The surface this nanobody covers is a mixed one: stretches of helix that offer small, greasy and charged side chains, strands whose exposed backbone can pair with another strand, and loops that add a proline, a glycine and some charge. It belongs to RNA 2',3'-cyclic phosphodiesterase from Rhodobacterales, which is the target throughout. Every structure and every ranking here is computed, and nobody has measured binding.

Target sequence: MRAFIAISLPAPVRQQLADLREALPFGRPVPEENLHLTLAFLDDQPESLLRDLHEQLSLIRAEPFELSLCGLGIFGGPKPRALFAEVEESEPLLSLHREVRRAARRVDLTLPRERFRPHVTLARLPGQLSPLRARQLQLYLENHIAAPLPGFRVEDFTLFHSILGRDGARHEELATYPLSRDPAEG

Starting nanobody: QVQLQESGGGLVQPGGSLRLSCAASGRTIYILFMSWFRQAPGKEREFVATADWDDDQAFYADSVQGRFTVSRDNAKNTVYLQMNSLKPEDTAVYYCAILALGPGGTVKLYWGQGTQVTVSS

Folding the sequences together gives this model.
């Protein structure tokens, strides 16, 4: 079962990002309903492992926090593969990421040792760009790099099943984990 | 931090030539596009030319096509603008701009301080 752990975006935020993405006249947009911030990619895992992971994730305690989008970026360098919105790092976000990775380690799931770069992928790009598309990308970035981006309060995170179909990937929620303040810590 | 420094501006007669340089210094980053813009007094900043980092592609505003040539020296992180057949309407402050990738793929736009070009008899 292919799975990942992510923060879902509220509908107004998804709509604003979809509108921002539509200004780029090429590429493959991420469907609005699929826009998310990945905390961990799990790849294909046995259901028994995901059941054990679910138990560990349910034990995570963290307060709701504000999340801000703060810039645009490109993965792939000179052969652009993805356009993304950058998420501002914050201690609550970094702490949640660490807790999620710790939960994975507790069920003997080894995740790649990569620096956490919080982001929301907006579109896939073809890599090799014609001169016209290279110019279109340059203009897009110049015109939108300073645009204000939305923020929102993070109140939960979700374990997703990713299903690859003819119409692209579909994401089904396996479990959602609310964030709440521990009253005893006050 | 990335810093841009333009040079090579000056006073030239109509029909003359100038060569502008823009050198990028600072942190190791990947430069996607190096571009030239200009701004005449009382007017909006306008695009002049761009070169992508792959060396094979340049793009020019219609007003300078055939008169201006952009080129690069990747070893020096420097872009050049060769301006030939200069006209009084080319009089402006010329700015270098780069779109660069920082750590993690974040895009940044950097501007130089500008260099004055004056075409006058």
């Amino acid at each position: 079962m292919r799975a990942f752990i992510a923060i879902s975006l509220p509908a107004p935020v998804r709509q604003q990002l979809a509108d921002l993405r539509e200004a780029l006249p090429f590429g493959r947009p991420v469907p609005e309903e699929n826009l998310h911030l990945t905390l961990a990619f799990l790849d294909d895992q046995p259901e028994s492992l995901l059941r054990d992971l679910h138990e560990q994730l349910s034990l995570i305690r963290a307060e709701p926090f504000e999340l801000s989008l703060c810039g645009l970026g490109i993965f792939g360098g000179p052969k652009p593969r993805a356009l993304f919105a950058e998420v501002e790092e914050s201690e609550p976000l970094l702490s949640l990421h660490r807790e999620v990775r710790r939960a994975a380690r507790r069920v003997d799931l080894t995740l790649p040792r990569e620096r956490f770069r919080p982001h929301v992928t907006l579109a896939r790009l073809p890599g090799q760009l014609s001169p016209l598309r290279a110019r279109q990308l340059q203009l897009y970035l110049e015109n939108h790099i300073a645009a204000p981006l939305p923020g929102f309060r993070v109140e939960d995170f979700t374990l997703f099943h990713s299903i690859l179909g003819r119409d692209g990937a579909r994401h089904e929620e396996l479990a959602t984990y609310p964030l709440s303040r521990d009253p005893a810590e006050g | 931090q990335v810093q841009l420094q333009e040079s090579g501006g000056g006073l030239v007669q109509p029909g003359g030539s100038l060569r502008l340089s823009c050198a990028a210094s600072g942190r190791t980053i990947y430069i996607l596009f190096m571009s030239w813009f200009r701004q005449a007094p009382g007017k909006e900043r306008e695009f002049v030319a761009t070169a992508d980092w792959d060396d094979d592609q340049a793009f020019y505003a219609d007003s300078v096509q055939g008169r201006f040539t952009v080129s690069r020296d990747n070893a020096k992180n420097t872009v050049y603008l060769q301006m030939n057949s200069l006209k009084p309407e080319d009089t402006a402050v010329y700015y270098c701009a780069i779109l660069a990738l920082g750590p993690g793929g974040t895009v940044k736009l950097y501007w130089g301080q500008g260099t004055q070009v004056t075409v006058s008899s």

Residues are numbered sequentially along each chain, so the nanobody numbers do not follow an antibody scheme. In the starting model, the binder's CDR1 and CDR2 sit mostly over the target's helix residues A134, R135 and Q138, with Y30 reaching loop residue P78. CDR3 runs along the strands, where G105 and V107 pair backbone to backbone with the target's I74 and L72. The parent is always the best design so far, and each mutant is judged against it.

Q: Begin in CDR1, with a phenylalanine that faces the target's helix. What happens with the single mutation F33->R?

A: The mutant ranks far worse, so the parent stays as it is. In the parent, F33 packs against the target's A134 and Q138. With arginine there, the model no longer settles on a trustworthy placement, so no new contacts can be read. A likely reason is that a charged side chain is a poor substitute for an aromatic one on a largely apolar contact.

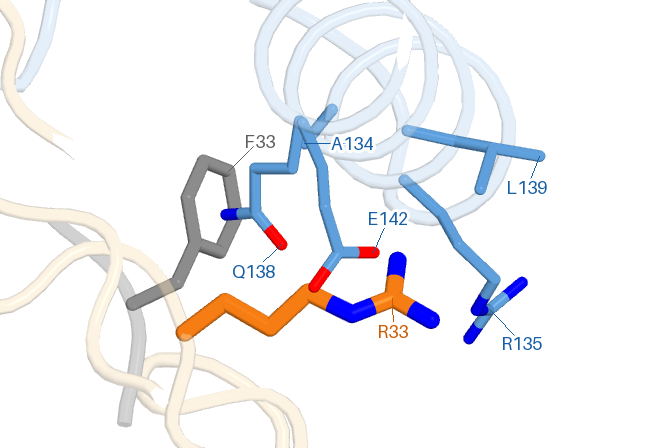
F33->R in close-up, with the old side chain in gray, the new one in orange and the target's A134, R135, Q138, L139 and E142 in blue. Only one of the repeated predictions is pictured each time, with dashes for its possible hydrogen bonds; the text follows the consensus of the predictions, so the two can differ.

Q: Now CDR3, where V107 lies against the target's strands. What does trimming it, V107->A, do?

A: Predicted binding is improved, and A107 is carried forward into the new parent. Yet the contacts shrink. Valine touches the target's L72, G73, I74, L141 and I145, while alanine keeps only L141. The backbone pairing with L72 survives, and the binder's L99 lets go of E142. Fewer contacts do not explain a gain; perhaps the smaller side chain simply fits a tight spot with less strain.

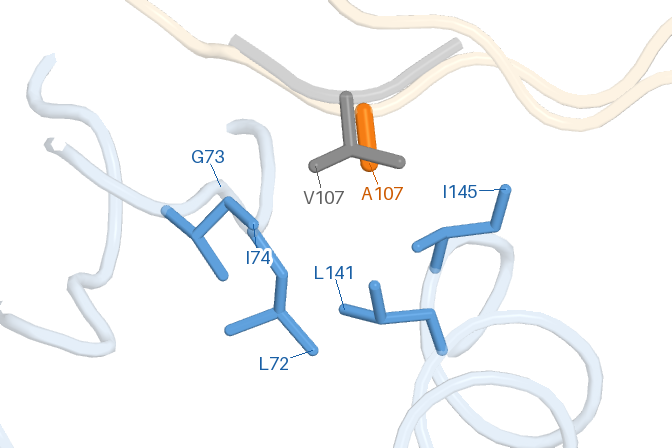
V107->A in close-up, with the target's L72, G73, I74, L141 and I145.

Q: Return to position 33 in this new parent. Leucine is greasy like phenylalanine, but smaller and without a ring. How does F33->L fare?

A: It is expected to be a far weaker binder, and F33 stays. The packing on A134 and Q138 cannot be traced in the mutant, because the model loses confidence in where the nanobody sits. Since leucine is also apolar, greasiness alone does not seem to be enough here; the lost size or aromatic ring may matter.

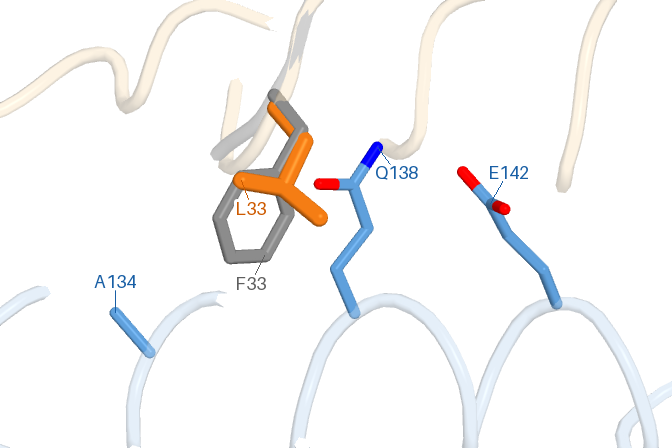
F33->L laid onto the parent's pose, with the target's A134, Q138 and E142.

Q: Two mutations arrive together: S35->D in CDR1 and G104->Y in CDR3. One adds a negative charge, the other a large aromatic ring. Does the pair help?

A: No, the model ranks this mutant far below the parent, and neither mutation is kept. D35 still hydrogen-bonds to the target's Q138, as S35 does, but it now lies close to E142, which is also negative. Y104 gains a good deal where glycine has only slight contact: it packs on E86 and R117, and its side chain hydrogen-bonds to the backbone of R117 and P118. L99 also regains E142. The likeliest cost is repulsion between D35 and E142, though the two mutations are not tested apart.

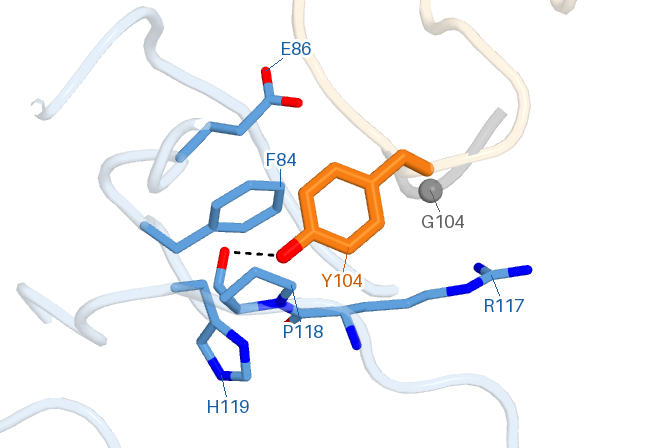
G104->Y in close-up, with the target's F84, E86, R117, P118 and H119.

Q: At the outer end of CDR1 sits Y30. What follows from Y30->N, a small polar side chain in place of an aromatic one?

A: The mutant is far less likely to bind, by the model, and Y30 remains. In the parent, the tyrosine packs on the target's P78. With asparagine, no dependable placement emerges. Aromatic rings and prolines commonly pack well together, and asparagine has no ring to offer, which probably accounts for at least part of the loss.

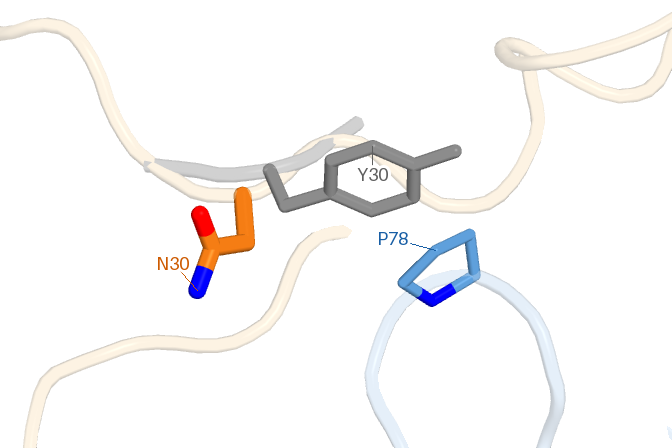
Y30->N in close-up, with the target's P78.

Q: Consider four mutations at once: Y30->K and S35->T in CDR1, T50->D in CDR2, and L99->Y in CDR3. What does the model make of them?

A: Together they are expected to hurt badly, and the parent is unchanged. It has Y30 on P78, S35 hydrogen-bonded to Q138, T50 both bonded to and packed on Q138, and L99 against Q138 and L141. None of these can be located with confidence in the mutant. Four contact positions change together, so the loss cannot be pinned on any one; a plausible part of it is that lysine, like asparagine, lacks the ring that meets P78.

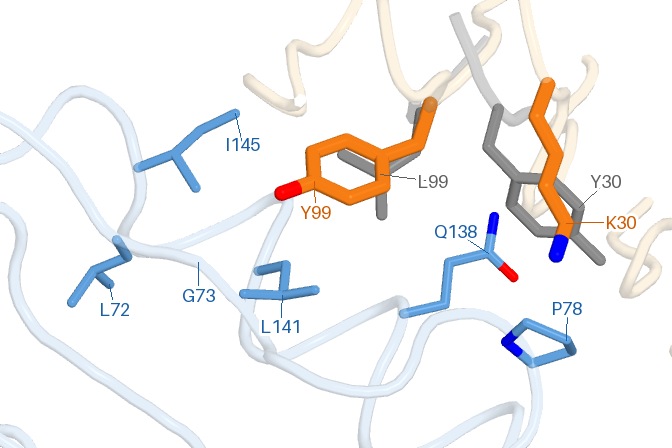
L99->Y and Y30->K laid onto the parent's pose, with the target's L72, G73, P78, Q138, L141 and I145.

Q: Next comes a pair, D54->S in CDR2 and G104->R in CDR3. Where does this mutant land?

A: It ranks better, and both mutations join the parent. Position 54 has no steady contact with the target before or after. Position 104 changes much more: glycine only grazes F75, F84 and R117, while arginine packs on E89 and forms a salt bridge with it. Nearby, T106 shifts its packing from E86 to G71. The new pairing of opposite charges is a reasonable explanation, but D54->S is never tried alone, so its share is unknown.

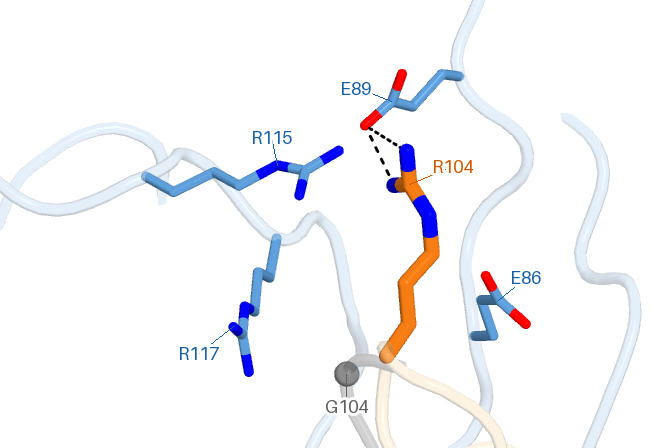
G104->R in close-up, with the target's E86, E89, R115 and R117.

Q: Stay in CDR3, at T106, near a glutamate of the target. Does the larger, ringed histidine serve there, as T106->H?

A: The mutant falls far behind the parent, and T106 is retained. Threonine packs on the target's G71 and hydrogen-bonds to E86. Histidine packs on E86 but has neither the hydrogen bond nor the contact with G71, and L99 loses its hold on Q138. The missing polar link to E86 may be what costs most.

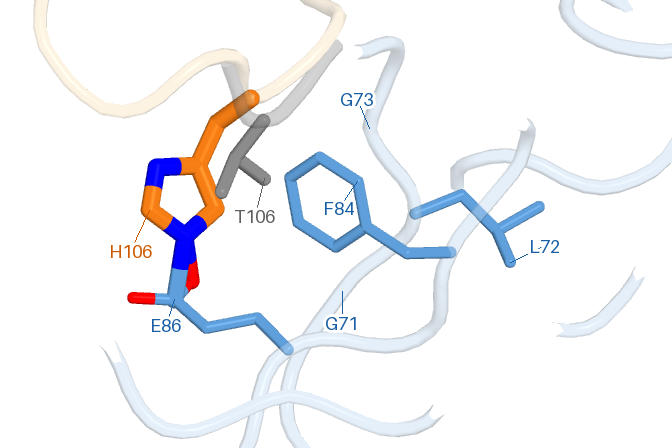
T106->H in close-up, with the target's G71, L72, G73, F84 and E86.

Q: Here are two more CDR3 mutations, P103->R and A107->Y. What does a charge at one position and a bulky ring at the other bring?

A: Predicted binding is sharply reduced, and both are dropped. P103 has only a glancing contact with the target's R117, whereas A107 pairs through its backbone with L72 and packs on L141. Neither replacement can be placed reliably. Tyrosine is far larger than alanine, so crowding at 107 is one fair guess, but the pair is never separated.

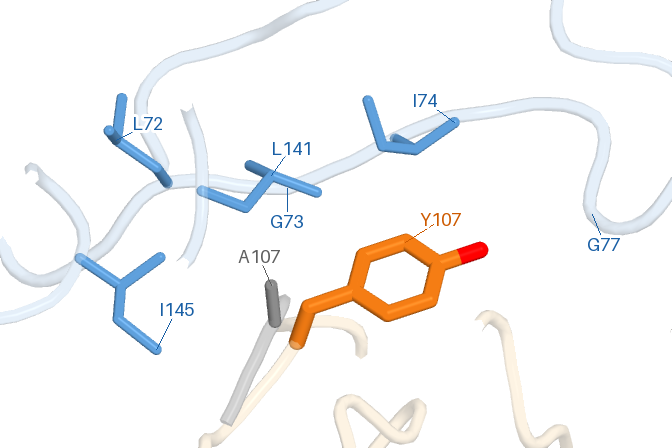
A107->Y laid onto the parent's pose, with the target's L72, G73, I74, G77, L141 and I145.

Q: Suppose two tyrosines go in, S35->Y in CDR1 and L99->Y in CDR3. Is the extra aromatic surface welcome?

A: It is not; the mutant ranks far worse and the parent holds. S35 hydrogen-bonds to the target's Q138, and L99 packs on Q138 and L141. Both contacts disappear from view as the predicted complex becomes uncertain. Tyrosine is much bulkier than serine and bulkier than leucine, so a clash of size is plausible at either position, or both.

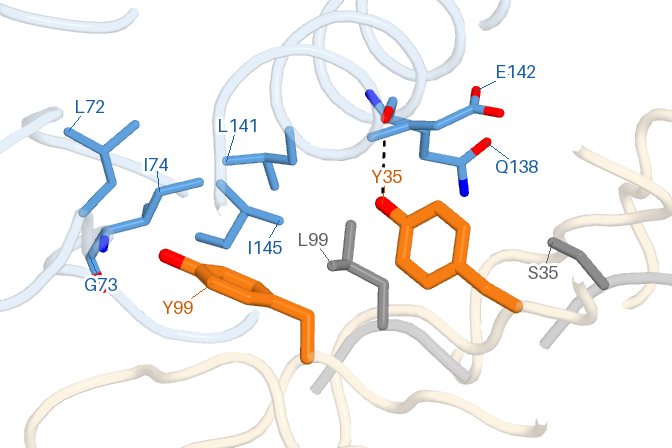
L99->Y and S35->Y in close-up, with the target's L72, G73, I74, Q138, L141, E142 and I145.

Q: D52, in CDR2, lies at the margin of the target's helix. What does the modest mutation D52->S change?

A: More than its size suggests: the mutant is expected to be a much weaker binder, and D52 stays. The aspartate only brushes the target's A134, and the serine has no steady contact at all. Elsewhere, L109 even gains packing on I145. These small shifts do not explain so large a drop.

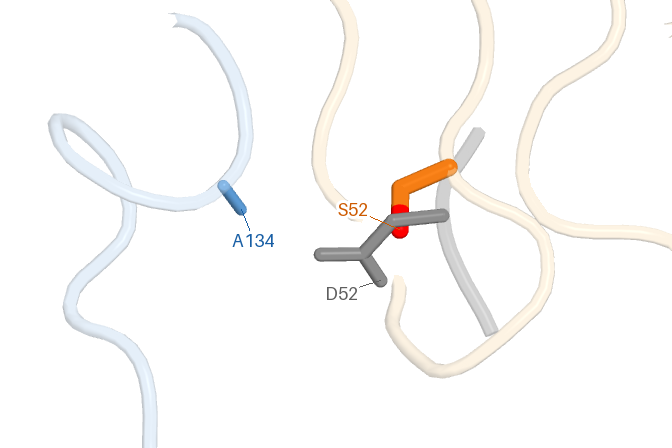
D52->S in close-up, with the target's A134.

Q: The parent now carries A107, S54 and R104. Does that background change the verdict on F33->L?

A: The verdict is the same: far less likely to bind, by the model, so F33 is kept. The phenylalanine still packs on A134 and Q138, and the leucine mutant again gives no pose worth trusting. In both backgrounds, leucine alone seems not to replace what the larger aromatic ring provides.

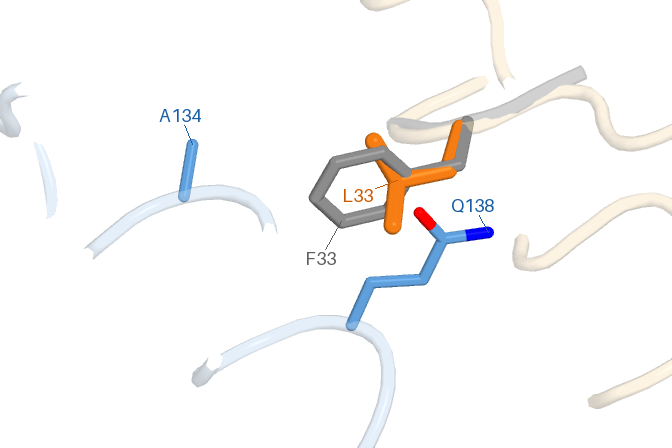
F33->L laid onto the parent's pose, with the target's A134 and Q138.

Q: What about Y30->L in CDR1 combined with A107->Y in CDR3, one losing a ring and the other gaining one?

A: This mutant also drops far below the parent, which is not altered. There, Y30 packs on the target's G77 and P78, while A107 keeps its backbone pairing with L72 and its packing on L141. With both mutations the placement is too uncertain to read. Bulk at 107 is again a possible cause, and so is the lost ring at 30; this pair cannot tell them apart.

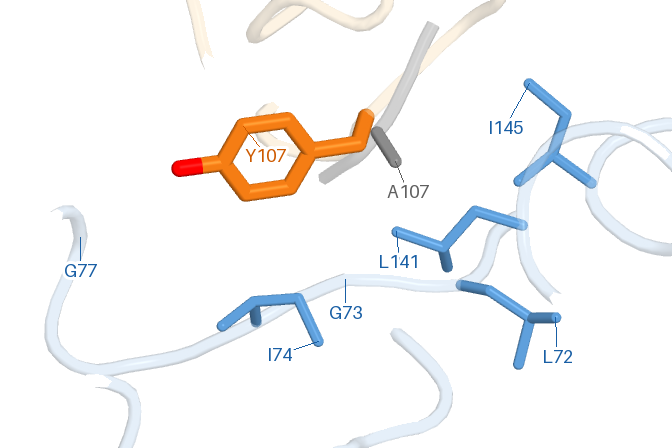
A107->Y laid onto the parent's pose, with the target's L72, G73, I74, G77, L141 and I145.

Q: Two leucines change next, L32->Y in CDR1 and L101->M in CDR3. Both replacements are larger or longer. What is the effect?

A: The pair is expected to hurt, and by a wide margin, so both leucines remain. L32 makes only slight contact with the target's G77 and L141, and L101 packs on I74. In the mutant, neither new side chain has a reliable position. Methionine is still apolar, so the contacts alone give no clear reason, and either mutation could be responsible.

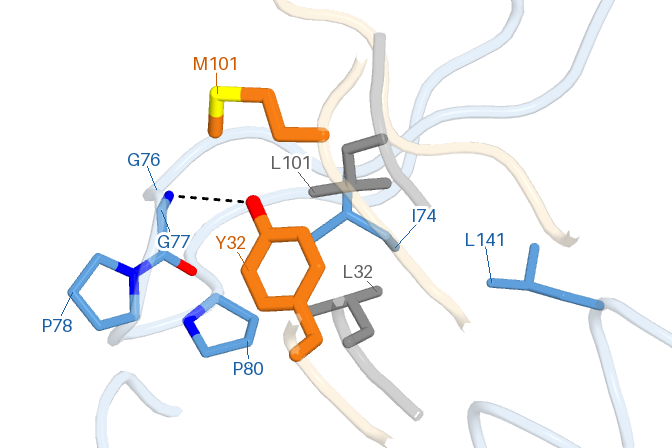
L32->Y and L101->M in close-up, with the target's I74, G76, G77, P78, P80 and L141.

Q: Another group of four: F33->L in CDR1, D52->V in CDR2, and P103->D with T106->R in CDR3. How does the combination rank?

A: It ranks better than the parent, and all four are carried forward. L33 now packs on A134, L137 and Q138. V52 packs on L129, where D52 only grazes A134, and D103 merely skims R117, much as P103 does. R106 forms a salt bridge with E86, its side chain hydrogen-bonds to the backbone of C70, and it still packs on G71. There are trades: T50 swaps its hydrogen bond to Q138 for packing on A134 and R135, L32 gains P80, W53 loses P78 and L99 loses Q138. The opposite charges of R106 and E86 may well contribute, but no single mutation can claim the gain.

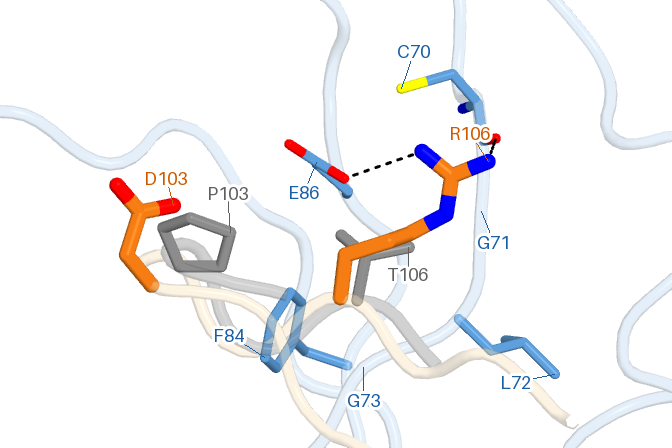
T106->R and P103->D in close-up, with the target's C70, G71, L72, G73, F84 and E86.

Q: Finally for CDR3, K108 sits near the end of the loop. What does K108->Y do?

A: Predicted binding is improved again, and Y108 enters the parent. The contacts say little about why: lysine and tyrosine alike have only a marginal touch on the target's I145, and no other contact is seen to change. The gain is best left unexplained.

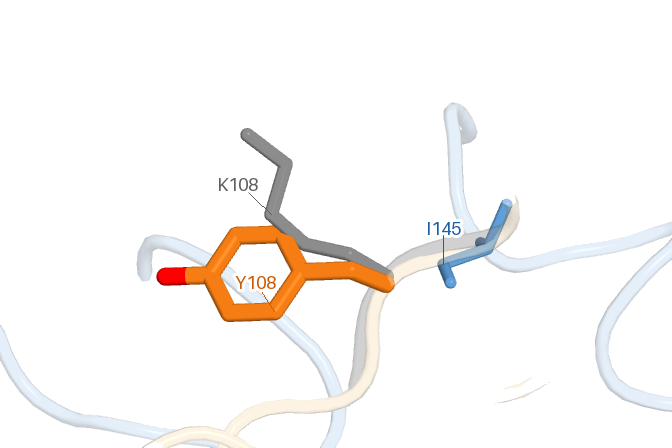
K108->Y in close-up, with the target's I145.

The best design overall is this last mutant, which carries F33->L, D52->V, D54->S, P103->D, G104->R, T106->R, V107->A and K108->Y. It ranks far better than the starting nanobody, and the model is confident of its interface.

Best design: QVQLQESGGGLVQPGGSLRLSCAASGRTIYILLMSWFRQAPGKEREFVATAVWSDDQAFYADSVQGRFTVSRDNAKNTVYLQMNSLKPEDTAVYYCAILALGDRGRAYLYWGQGTQVTVSS

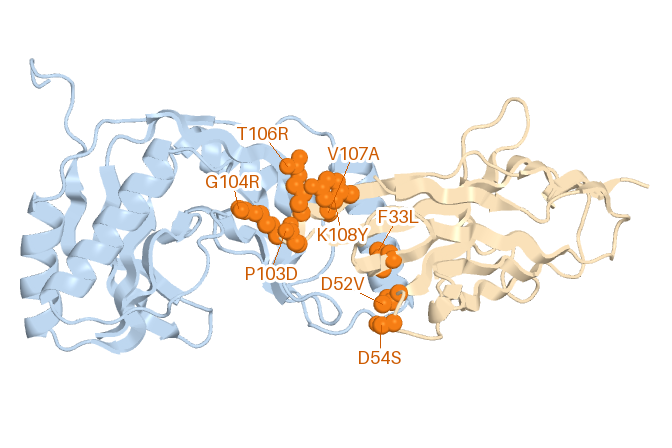
The whole complex, with the target in pale blue, the nanobody in pale orange and the side chains that differ from the start as orange spheres.

What, then, does this target want from a binder? The predictions favor an aromatic side chain at 30, where tyrosine meets G77 and P78; asparagine fails there alone, and lysine and leucine fail in company. At 33, against A134 and Q138, they favor an apolar side chain, but with a caution: leucine fails twice alone and succeeds only alongside three other mutations. S35, bonded to Q138, is best left small and uncharged, since aspartate, threonine and tyrosine all appear in losing groups. L99 likewise appears better kept than changed to tyrosine.

Along the strands, the backbone pairing of 105 and 107 with I74 and L72 is worth preserving, with a small side chain at 107: alanine beats valine, and tyrosine sits in two failed pairs. The target's glutamates E89 and E86 seem to welcome arginine at 104 and 106, although each arrives with other mutations. Position 52 is less clear, since serine hurts alone and valine works only in a group. What to avoid is bulk at 107, probably negative charge near E142, and the loss of the ring that rests on P78.